# Editing a helical minibinder against a molybdopterin synthase sulfur carrier subunit

The surface covered by the binder was a patch of strands and adjoining loops, where aromatic and small nonpolar side chains lay among charged ones. It belonged to the molybdopterin synthase sulfur carrier subunit from Pseudomonadota. All structures and binding effects described here were computed, and none was measured.

Target sequence: MRVIHVTYFAALRDATGFAEETLKTEAKTVKALFQELAAKYRWPLSDTDIRFAINDRYHPADTVLNEGDKIVFIPPVAGG

Starting binder, 76 residues: NPPNATPEERGFNEFMQALIDQLMAWLAGQITDYEMIRKIIKLGESILEQAKTSDEKPDPKIIAQLEEALKEAKAQ

Predicted structure:
Amino acid sequence: MRVIHVTYFAALRDATGFAEETLKTEAKTVKALFQELAAKYRWPLSDTDIRFAINDRYHPADTVLNEGDKIVFIPPVAGG
Amino acid sequence: NPPNATPEERGFNEFMQALIDQLMAWLAGQITDYEMIRKIIKLGESILEQAKTSDEKPDPKIIAQLEEALKEAKAQ
Repeated sequence: MRVIHVTYFAALRDATGFAEETLKTEAKTVKALFQELAAKYRWPLSDTDIRFAINDRYHPADTVLNEGDKIVFIPPVAGG
Repeated sequence: NPPNATPEERGFNEFMQALIDQLMAWLAGQITDYEMIRKIIKLGESILEQAKTSDEKPDPKIIAQLEEALKEAKAQ
């Protein structure tokens, strides 16, 4: 179980009600964390619509999460 | 993405494009959330440094586009 810090923007901020959240998770990868949060908050975006940063760096979605990681989800720009 | 890009290079290029899209939407007046854009700019600067120092160099055209978008957004 890991403590993770997440930042939400745009539609994700609206869906969660938070700009930032600190949470405990058993997800082992960023992709698994995204899927957990998508189910929790019922947002309709898939992990192919979202881009991830960990600790202000790009990492692949299968990157293993570490204790205290800072995750940023970058949603798509709202269609017009 | 170049035709011979690895999956990681393609993911990095796509990530930078997503940042560029956010910055361009801000510059066009389509985004009004100033706190979000401040965080995107700070993240984009870190990502640009990662891209320039990475052994797996992403597409230089996308790096240049990100650099320009950041420069314009910061001038706001």

The binder's first helix lay along target Tyr58, Arg51, Ile74 and Val77, while its second covered target Phe9, Ala53 and the loop from Asp56 to Tyr58. Every edit was to the binder, and each variant was built on and compared with the incumbent, the best design up to that point.

## p.Glu14Met

Glu14, in the binder's first helix, formed a salt bridge with target Arg51. Replacing it with methionine left predicted binding essentially unchanged, and the starting design remained the incumbent. Met14 rested against the same arginine, suggesting that nonpolar contact could stand in for the charge pair.

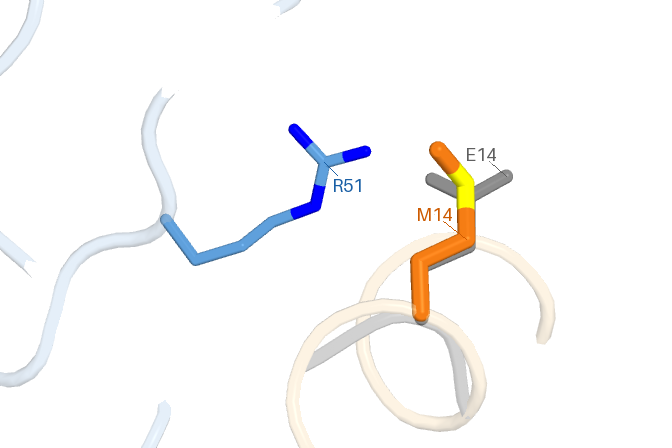
The p.Glu14Met edit beside target Arg51, with the old side chain gray, the new one orange and the target blue. The close-ups each come from a single predicted structure, whose polar contacts are dashed; a bond that most other predictions lack is treated as absent in the text.

## p.Glu14Gln + p.Phe15Leu

Binder Glu14 became a neutral amide, and leucine replaced neighboring Phe15, which had touched target Arg51, Phe52, Ala53, Tyr58 and Ile74. Predicted binding improved, and both edits were carried forward.

Gln14 leaned on target Arg51, Leu15 kept only target Phe52 and Tyr58, and binder Glu8 gained a backbone hydrogen bond to that tyrosine. A smaller side chain may have let the helix settle better, although the two edits were not separated.

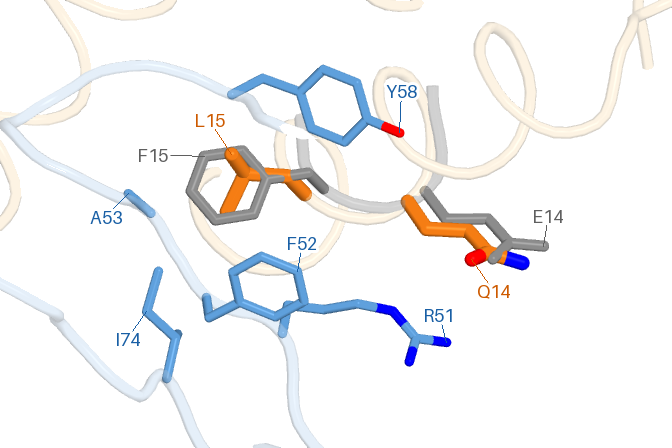
The p.Glu14Gln and p.Phe15Leu edits with target Arg51, Phe52, Ala53, Tyr58 and Ile74.

## p.Gln14Trp + p.Leu43Lys + p.Ile47Trp

Tryptophans replaced binder Gln14 and Ile47, which touched target Arg51 and Arg57 respectively. Lysine replaced Leu43, a second-helix residue lying on target Ala53, Asp56 and Val72. Predicted affinity decreased sharply, and the incumbent stayed. The variant could not be placed reliably on the target, perhaps because of added bulk or charge on a largely nonpolar patch.

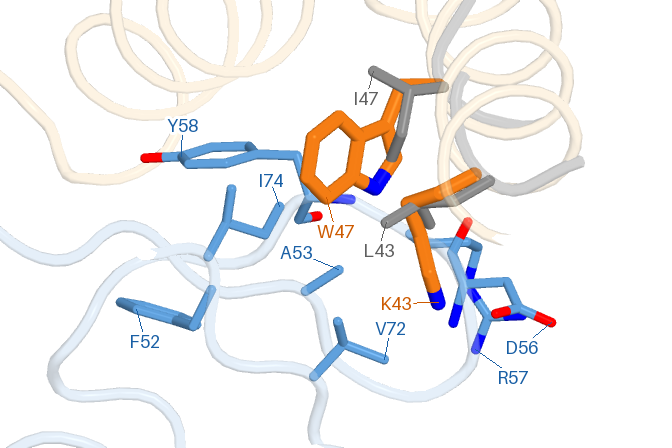
The p.Leu43Lys and p.Ile47Trp edits laid onto the incumbent's pose, near target Ala53, Asp56, Arg57 and Val72.

## p.Glu8Asp + p.Asp21Thr + p.Leu43Tyr

These edits shortened binder Glu8, with its backbone hydrogen bond to target Tyr58, neutralized Asp21, which grazed target Val77, and enlarged Leu43 over target Ala53. The variant was far inferior by the score and was dropped.

Asp8 lost the hydrogen bond, Thr21 settled against target Val77, and Tyr43 traded target Ala53 for Phe9. The ring may have been too large for the site, but the lost bond could also have mattered.

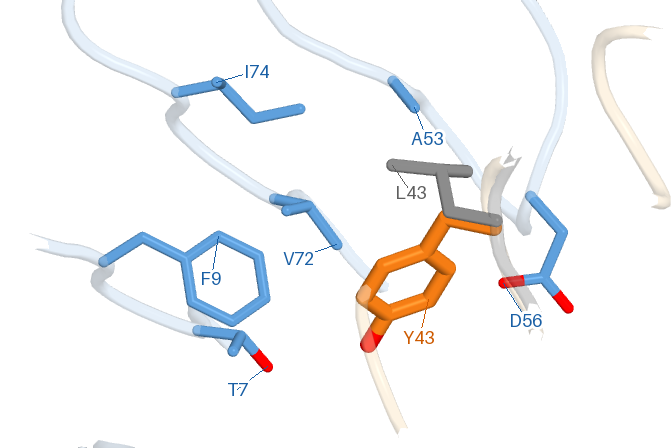
The p.Leu43Tyr edit among target Phe9, Ala53, Asp56 and Val72.

## p.Leu15Ser

Binder Leu15, which lay against target Phe52 and Tyr58, became a small, polar serine. Predicted binding was reduced, so leucine stayed. Ser15 reached only Tyr58, and binder Glu8 lost its backbone hydrogen bond. New contacts from binder Gln14 and Ala18 apparently could not make up for the missing nonpolar cover on the aromatic rings.

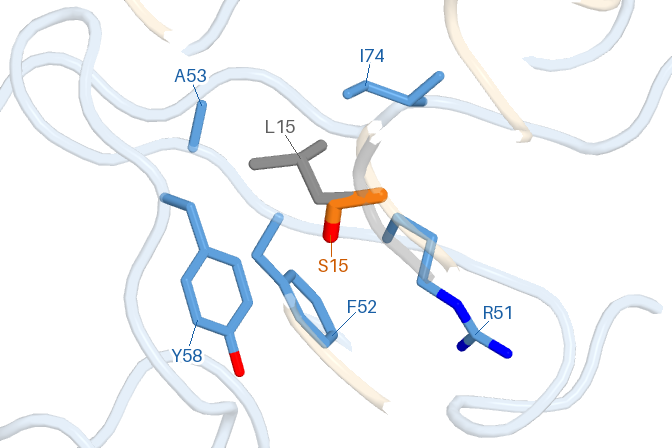
The p.Leu15Ser edit with target Arg51, Phe52, Ala53, Tyr58 and Ile74.

## p.Pro7Glu + p.Leu19Asp + p.Asp21Thr

In the binder's first helix, Pro7 and Asp21 only brushed target Tyr58 and Val77 respectively, whereas Leu19 sat against target Ile74. Editing all three was expected to reduce affinity greatly, and nothing was kept. No dependable pose emerged. Asp19 was a plausible cause, since a carboxylate beside isoleucine gives up water without gaining a polar partner.

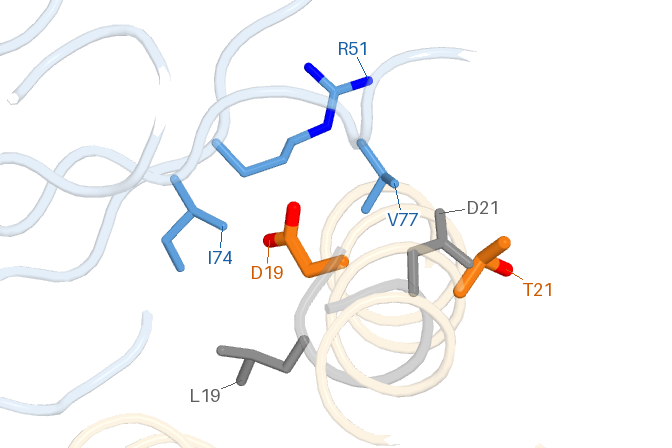
The p.Leu19Asp and p.Asp21Thr edits laid onto the incumbent's pose, with target Arg51, Ile74 and Val77.

## p.Gln22Tyr

Gln22, in the binder's first helix, hydrogen-bonded to the backbone of target Pro75 and touched Val77. With tyrosine there, predicted affinity increased, and this variant became the incumbent.

Tyr22 preserved both interactions and also reached target Ala10 and Ile74. Binder Glu8 and Asp21 gained contacts, while Leu19, Ala25 and Leu43 lost some. Tyrosine probably suited the site because it could cover nonpolar surface while still satisfying the backbone.

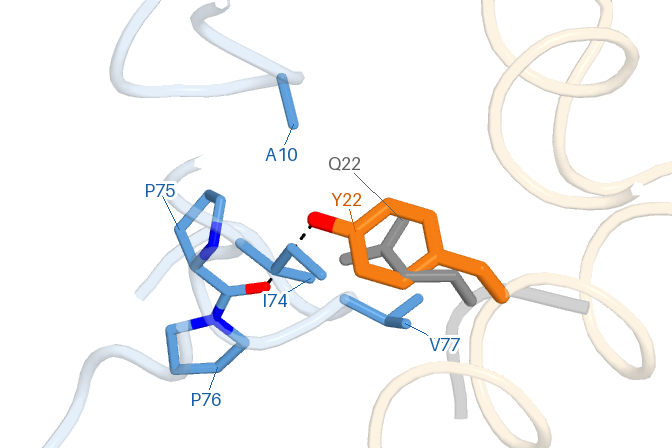
The p.Gln22Tyr edit with target Ala10, Ile74, Pro75, Pro76 and Val77.

## p.Tyr22Phe + p.Met36Ile + p.Gln50Lys

Binder Tyr22, bonded to target Pro75, lost its hydroxyl. In the second helix, isoleucine replaced Met36, which touched target Phe9 and Ala10, and lysine replaced Gln50, which lay along target Arg57 and hydrogen-bonded to the Tyr58 backbone. The variant was expected to be a much weaker binder and was set aside.

Phe22 packed widely, but the hydrogen bonds from positions 22 and 50 were gone. Ile36 exchanged target Ala10 for Arg13, and Lys50 brought positive charge near target Arg57. Lost bonds and repulsion may both have contributed.

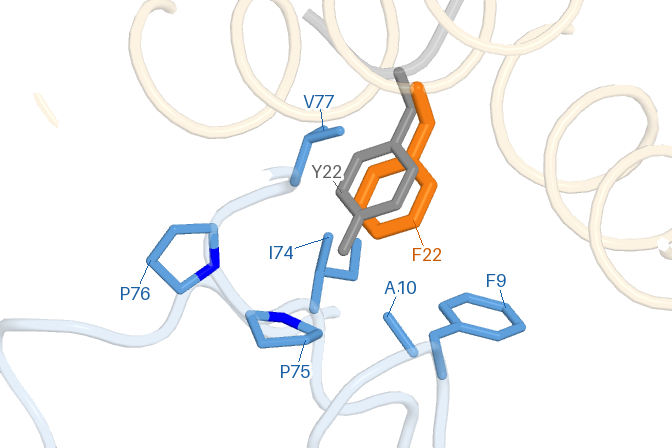
The p.Tyr22Phe edit with target Phe9, Ala10, Ile74, Pro75 and Val77.

## p.Glu56Met

Methionine replaced Glu56, a binder loop residue with no lasting target contact. Predicted binding was about the same, and the incumbent stood. Met56 reached target Tyr58, but a contact made from a possibly mobile loop seemed to add little.

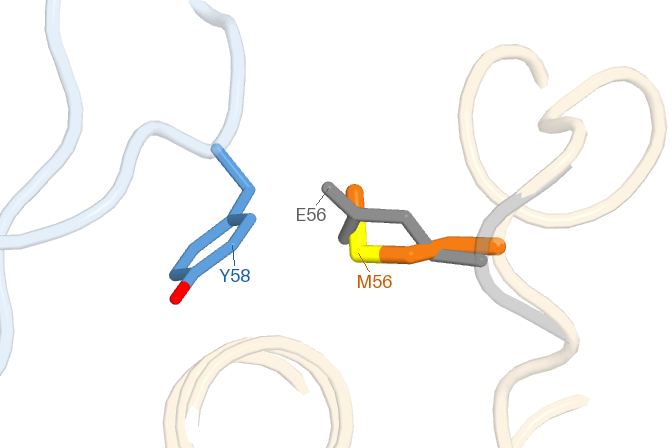
The p.Glu56Met edit beside target Tyr58.

## p.Asn4Gly + p.Ser46Ala

Binder Asn4, in a loop, had no regular partner, while Ser46 in the second helix touched target Asp56 and hydrogen-bonded to its backbone. Trimming both made no appreciable difference to predicted affinity, and the variant was not adopted. Ala46 still touched Asp56 without the bond, which suggested that this bond was dispensable.

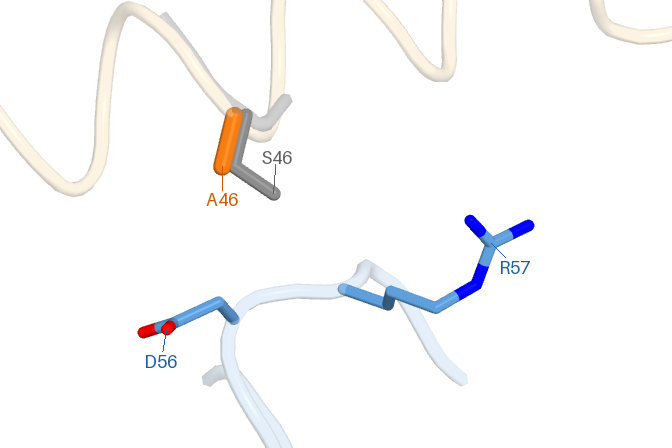
The p.Ser46Ala edit beside target Asp56 and Arg57.

## p.Gln14Tyr + p.Asp33Trp + p.Lys39Val

Before these edits, binder Gln14 touched target Arg51, and binder Asp33 and Lys39 formed salt bridges with target Arg13 and Glu20 respectively. Predicted binding was greatly reduced, leaving the incumbent in place.

The binder shifted on the target. Tyr14 found a hydrogen bond to the backbone of target Phe52, but Trp33 had no stable partner and Val39 kept only target Phe9. Losing both salt bridges may have loosened the original pose.

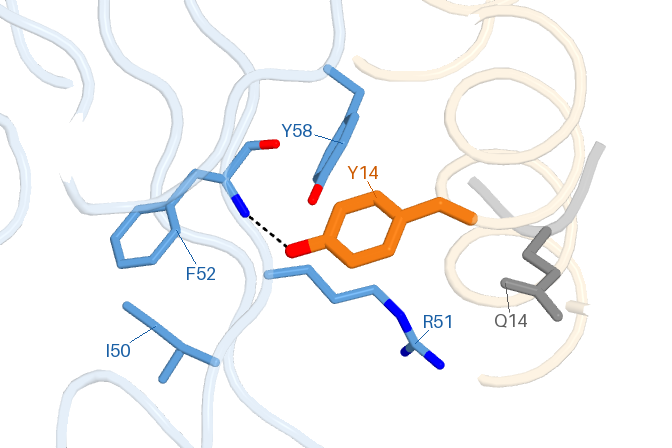
The p.Gln14Tyr edit with target Ile50, Arg51, Phe52 and Tyr58, the old binder laid onto the new pose.

## p.Leu19Arg + p.Leu43Asp + p.Glu56Phe

Charged residues replaced binder Leu19, now just grazing target Ile74, and Leu43, on target Ala53 and Asp56. The binder's unengaged Glu56 became phenylalanine. Predicted affinity fell steeply, and the edits were discarded. With no trustworthy pose, new contacts were unknown, though buried charge and repulsion between Asp43 and target Asp56 were reasonable suspects.

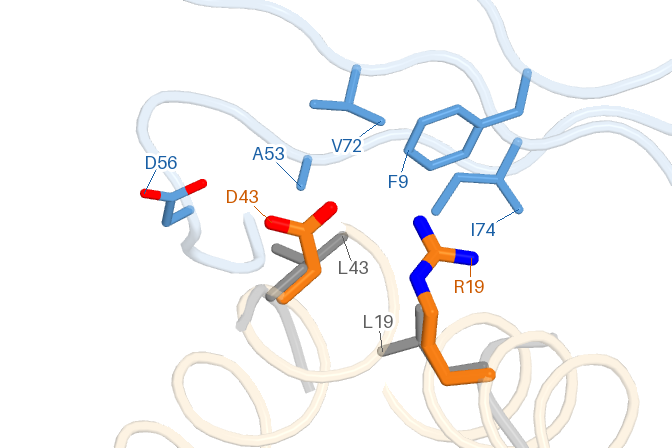
The p.Leu19Arg and p.Leu43Asp edits laid onto the incumbent's pose, near target Phe9, Ala53, Asp56 and Ile74.

## p.Leu19Ile + p.Trp26Phe + p.Ser46Ala

Binder Leu19, at the edge of target Ile74, became its isomer, and Trp26, without a consistent target contact, became a smaller aromatic. Ser46, bonded to target Asp56, again became alanine. The variant was level with the incumbent by the score and was not retained. Ile19 still skimmed Ile74, Phe26 remained unengaged and Ala46 touched Asp56. Staying hydrophobic was apparently enough at positions 19 and 26.

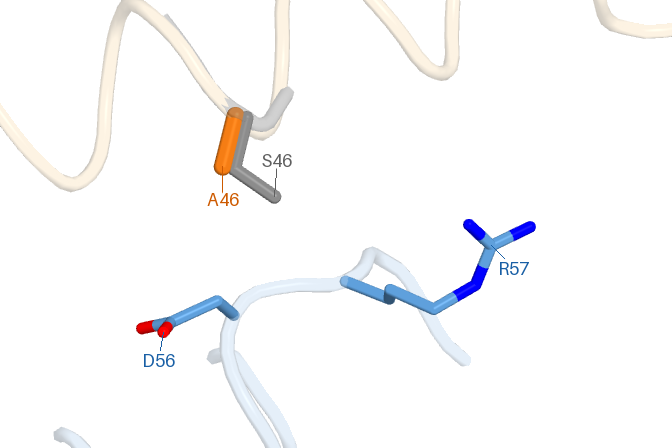
The p.Ser46Ala edit with target Asp56 and Arg57.

## p.Asp21Asn

Binder Asp21, resting against target Val77, was exchanged for its neutral counterpart. Predicted binding was effectively unchanged, so aspartate remained. Asn21 made only glancing contact with the valine, implying that neither the charge nor this contact mattered much.

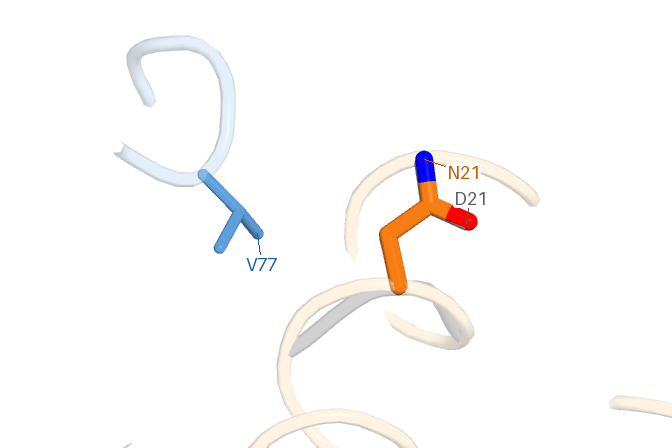
The p.Asp21Asn edit beside target Val77.

## p.Ile47Trp

Tryptophan replaced binder Ile47 against target Arg57, this time as the only edit. The result was far inferior by the score, and isoleucine stayed.

Trp47 touched target Ala53, Asp56 and Ile74 and hydrogen-bonded to the Asp56 backbone. On the other helix, however, binder Glu8 lost target Tyr58 and Pro60, and binder Ala18 lost target Arg51. The large ring probably gained its local contacts by disturbing the wider fit.

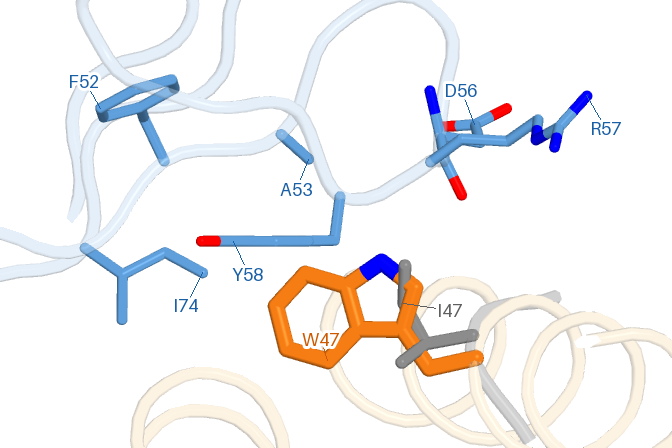
The p.Ile47Trp edit among target Ala53, Asp56, Arg57, Tyr58 and Ile74.

## p.Met24Asn

Met24, in the binder's first helix, had no persistent target contact. Asparagine there left predicted affinity much as it was, and the incumbent was kept. Asn24 did not engage the target either, which likely explained the tolerance.

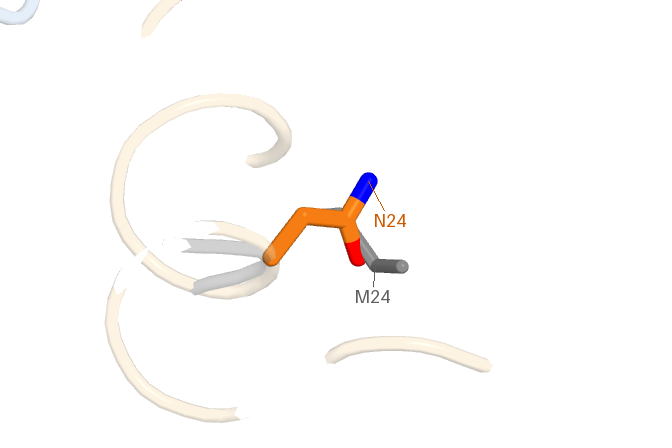
The p.Met24Asn edit, with no target residue near enough to draw.

## p.Ala25Thr + p.Ile47His

Threonine replaced binder Ala25, which brushed target Val77, and histidine replaced Ile47 beside target Arg57. This variant was expected to be a weaker binder and went no further.

Thr25 packed against Val77, while His47 spanned target Asp56 to Tyr58 and hydrogen-bonded to the Tyr58 backbone. Binder Leu43 moved from target Ala53 to Phe9. A ring at position 47 may again have disturbed its neighbors, although Thr25 could have shared responsibility.

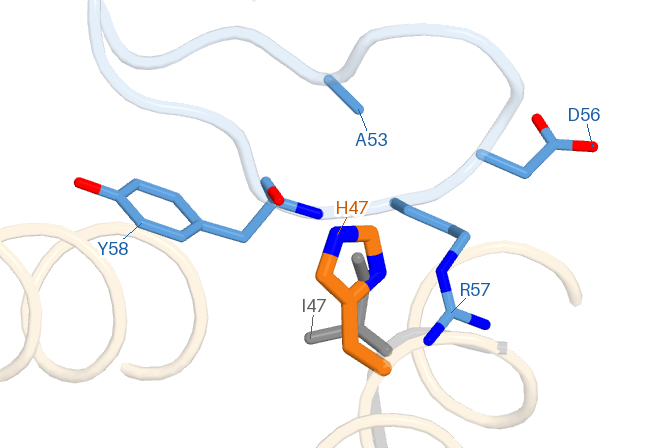
The p.Ile47His edit with target Ala53, Asp56, Arg57 and Tyr58.

## p.Asn1Ser + p.Gly11Glu + p.Ser46Ala

Binder Asn1 had no settled contact, Gly11 in the first helix scarcely reached target Tyr58, and Ser46 bonded to the backbone of target Asp56. Together, their replacements were expected to enhance affinity, and all three entered the incumbent.

Glu11 packed against target Tyr58 and hydrogen-bonded to it, and binder Gln14 gained a hydrogen bond to target Arg51. Ser1 stayed unengaged, and Ala46 touched Asp56 as it had in two neutral variants. Glu11 was therefore the likeliest contributor, though no variant isolated it.

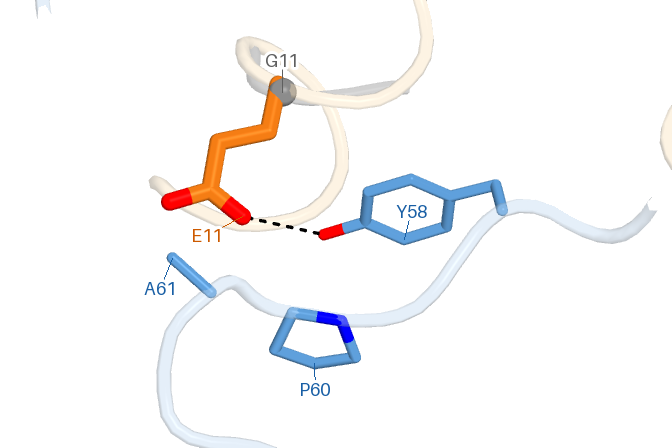
The p.Gly11Glu edit with target Tyr58, Pro60 and Ala61.

## What this target wants from a binder

The best design carried p.Asn1Ser + p.Gly11Glu + p.Glu14Gln + p.Phe15Leu + p.Gln22Tyr + p.Ser46Ala. Its predicted binding was greatly improved over the start, and its interface was modelled with confidence.

Final sequence: SPPNATPEEREFNQLMQALIDYLMAWLAGQITDYEMIRKIIKLGEAILEQAKTSDEKPDPKIIAQLEEALKEAKAQ

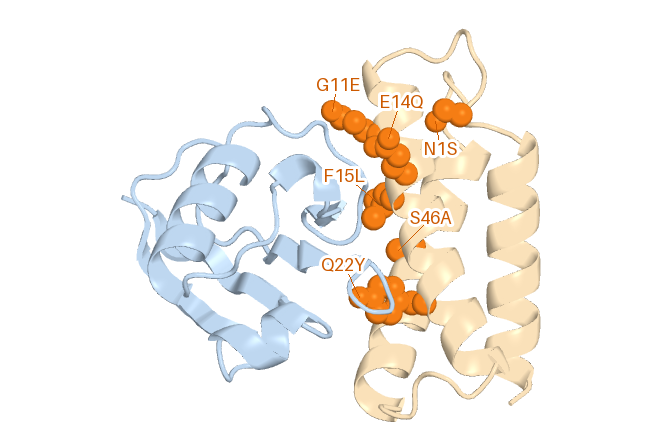
The final complex, with the target pale blue, the binder pale orange and side chains that differ from the start as orange spheres.

The predictions favored surrounding target Tyr58 with both nonpolar side chains (binder Phe12 and Leu15) and hydrogen-bond partners (binder Glu8, Glu11 and Gln50). At binder position 22 they favored tyrosine, which covered target Ala10, Ile74 and Val77 while bonding to the Pro75 backbone. Beside target Arg51, a neutral Gln14 sufficed.

On the second helix, the favored design kept Met36, Lys39 and Ile40 over target Phe9, with the lysine paired to target Glu20, and medium-sized aliphatic side chains at positions 43 and 47. Binder positions 21, 24, 46 and 56 each tolerated a substitution.

The clearest things to avoid, each tested alone, were serine at position 15 and tryptophan at 47. Combined edits also argued, less directly, against charge at 19 or 43, a ring at 43, lysine facing target Arg57, and removing the salt bridges at 33 and 39 together. Overall, the predictions favored side chains that suited the fit of both helices over those that merely added local contacts.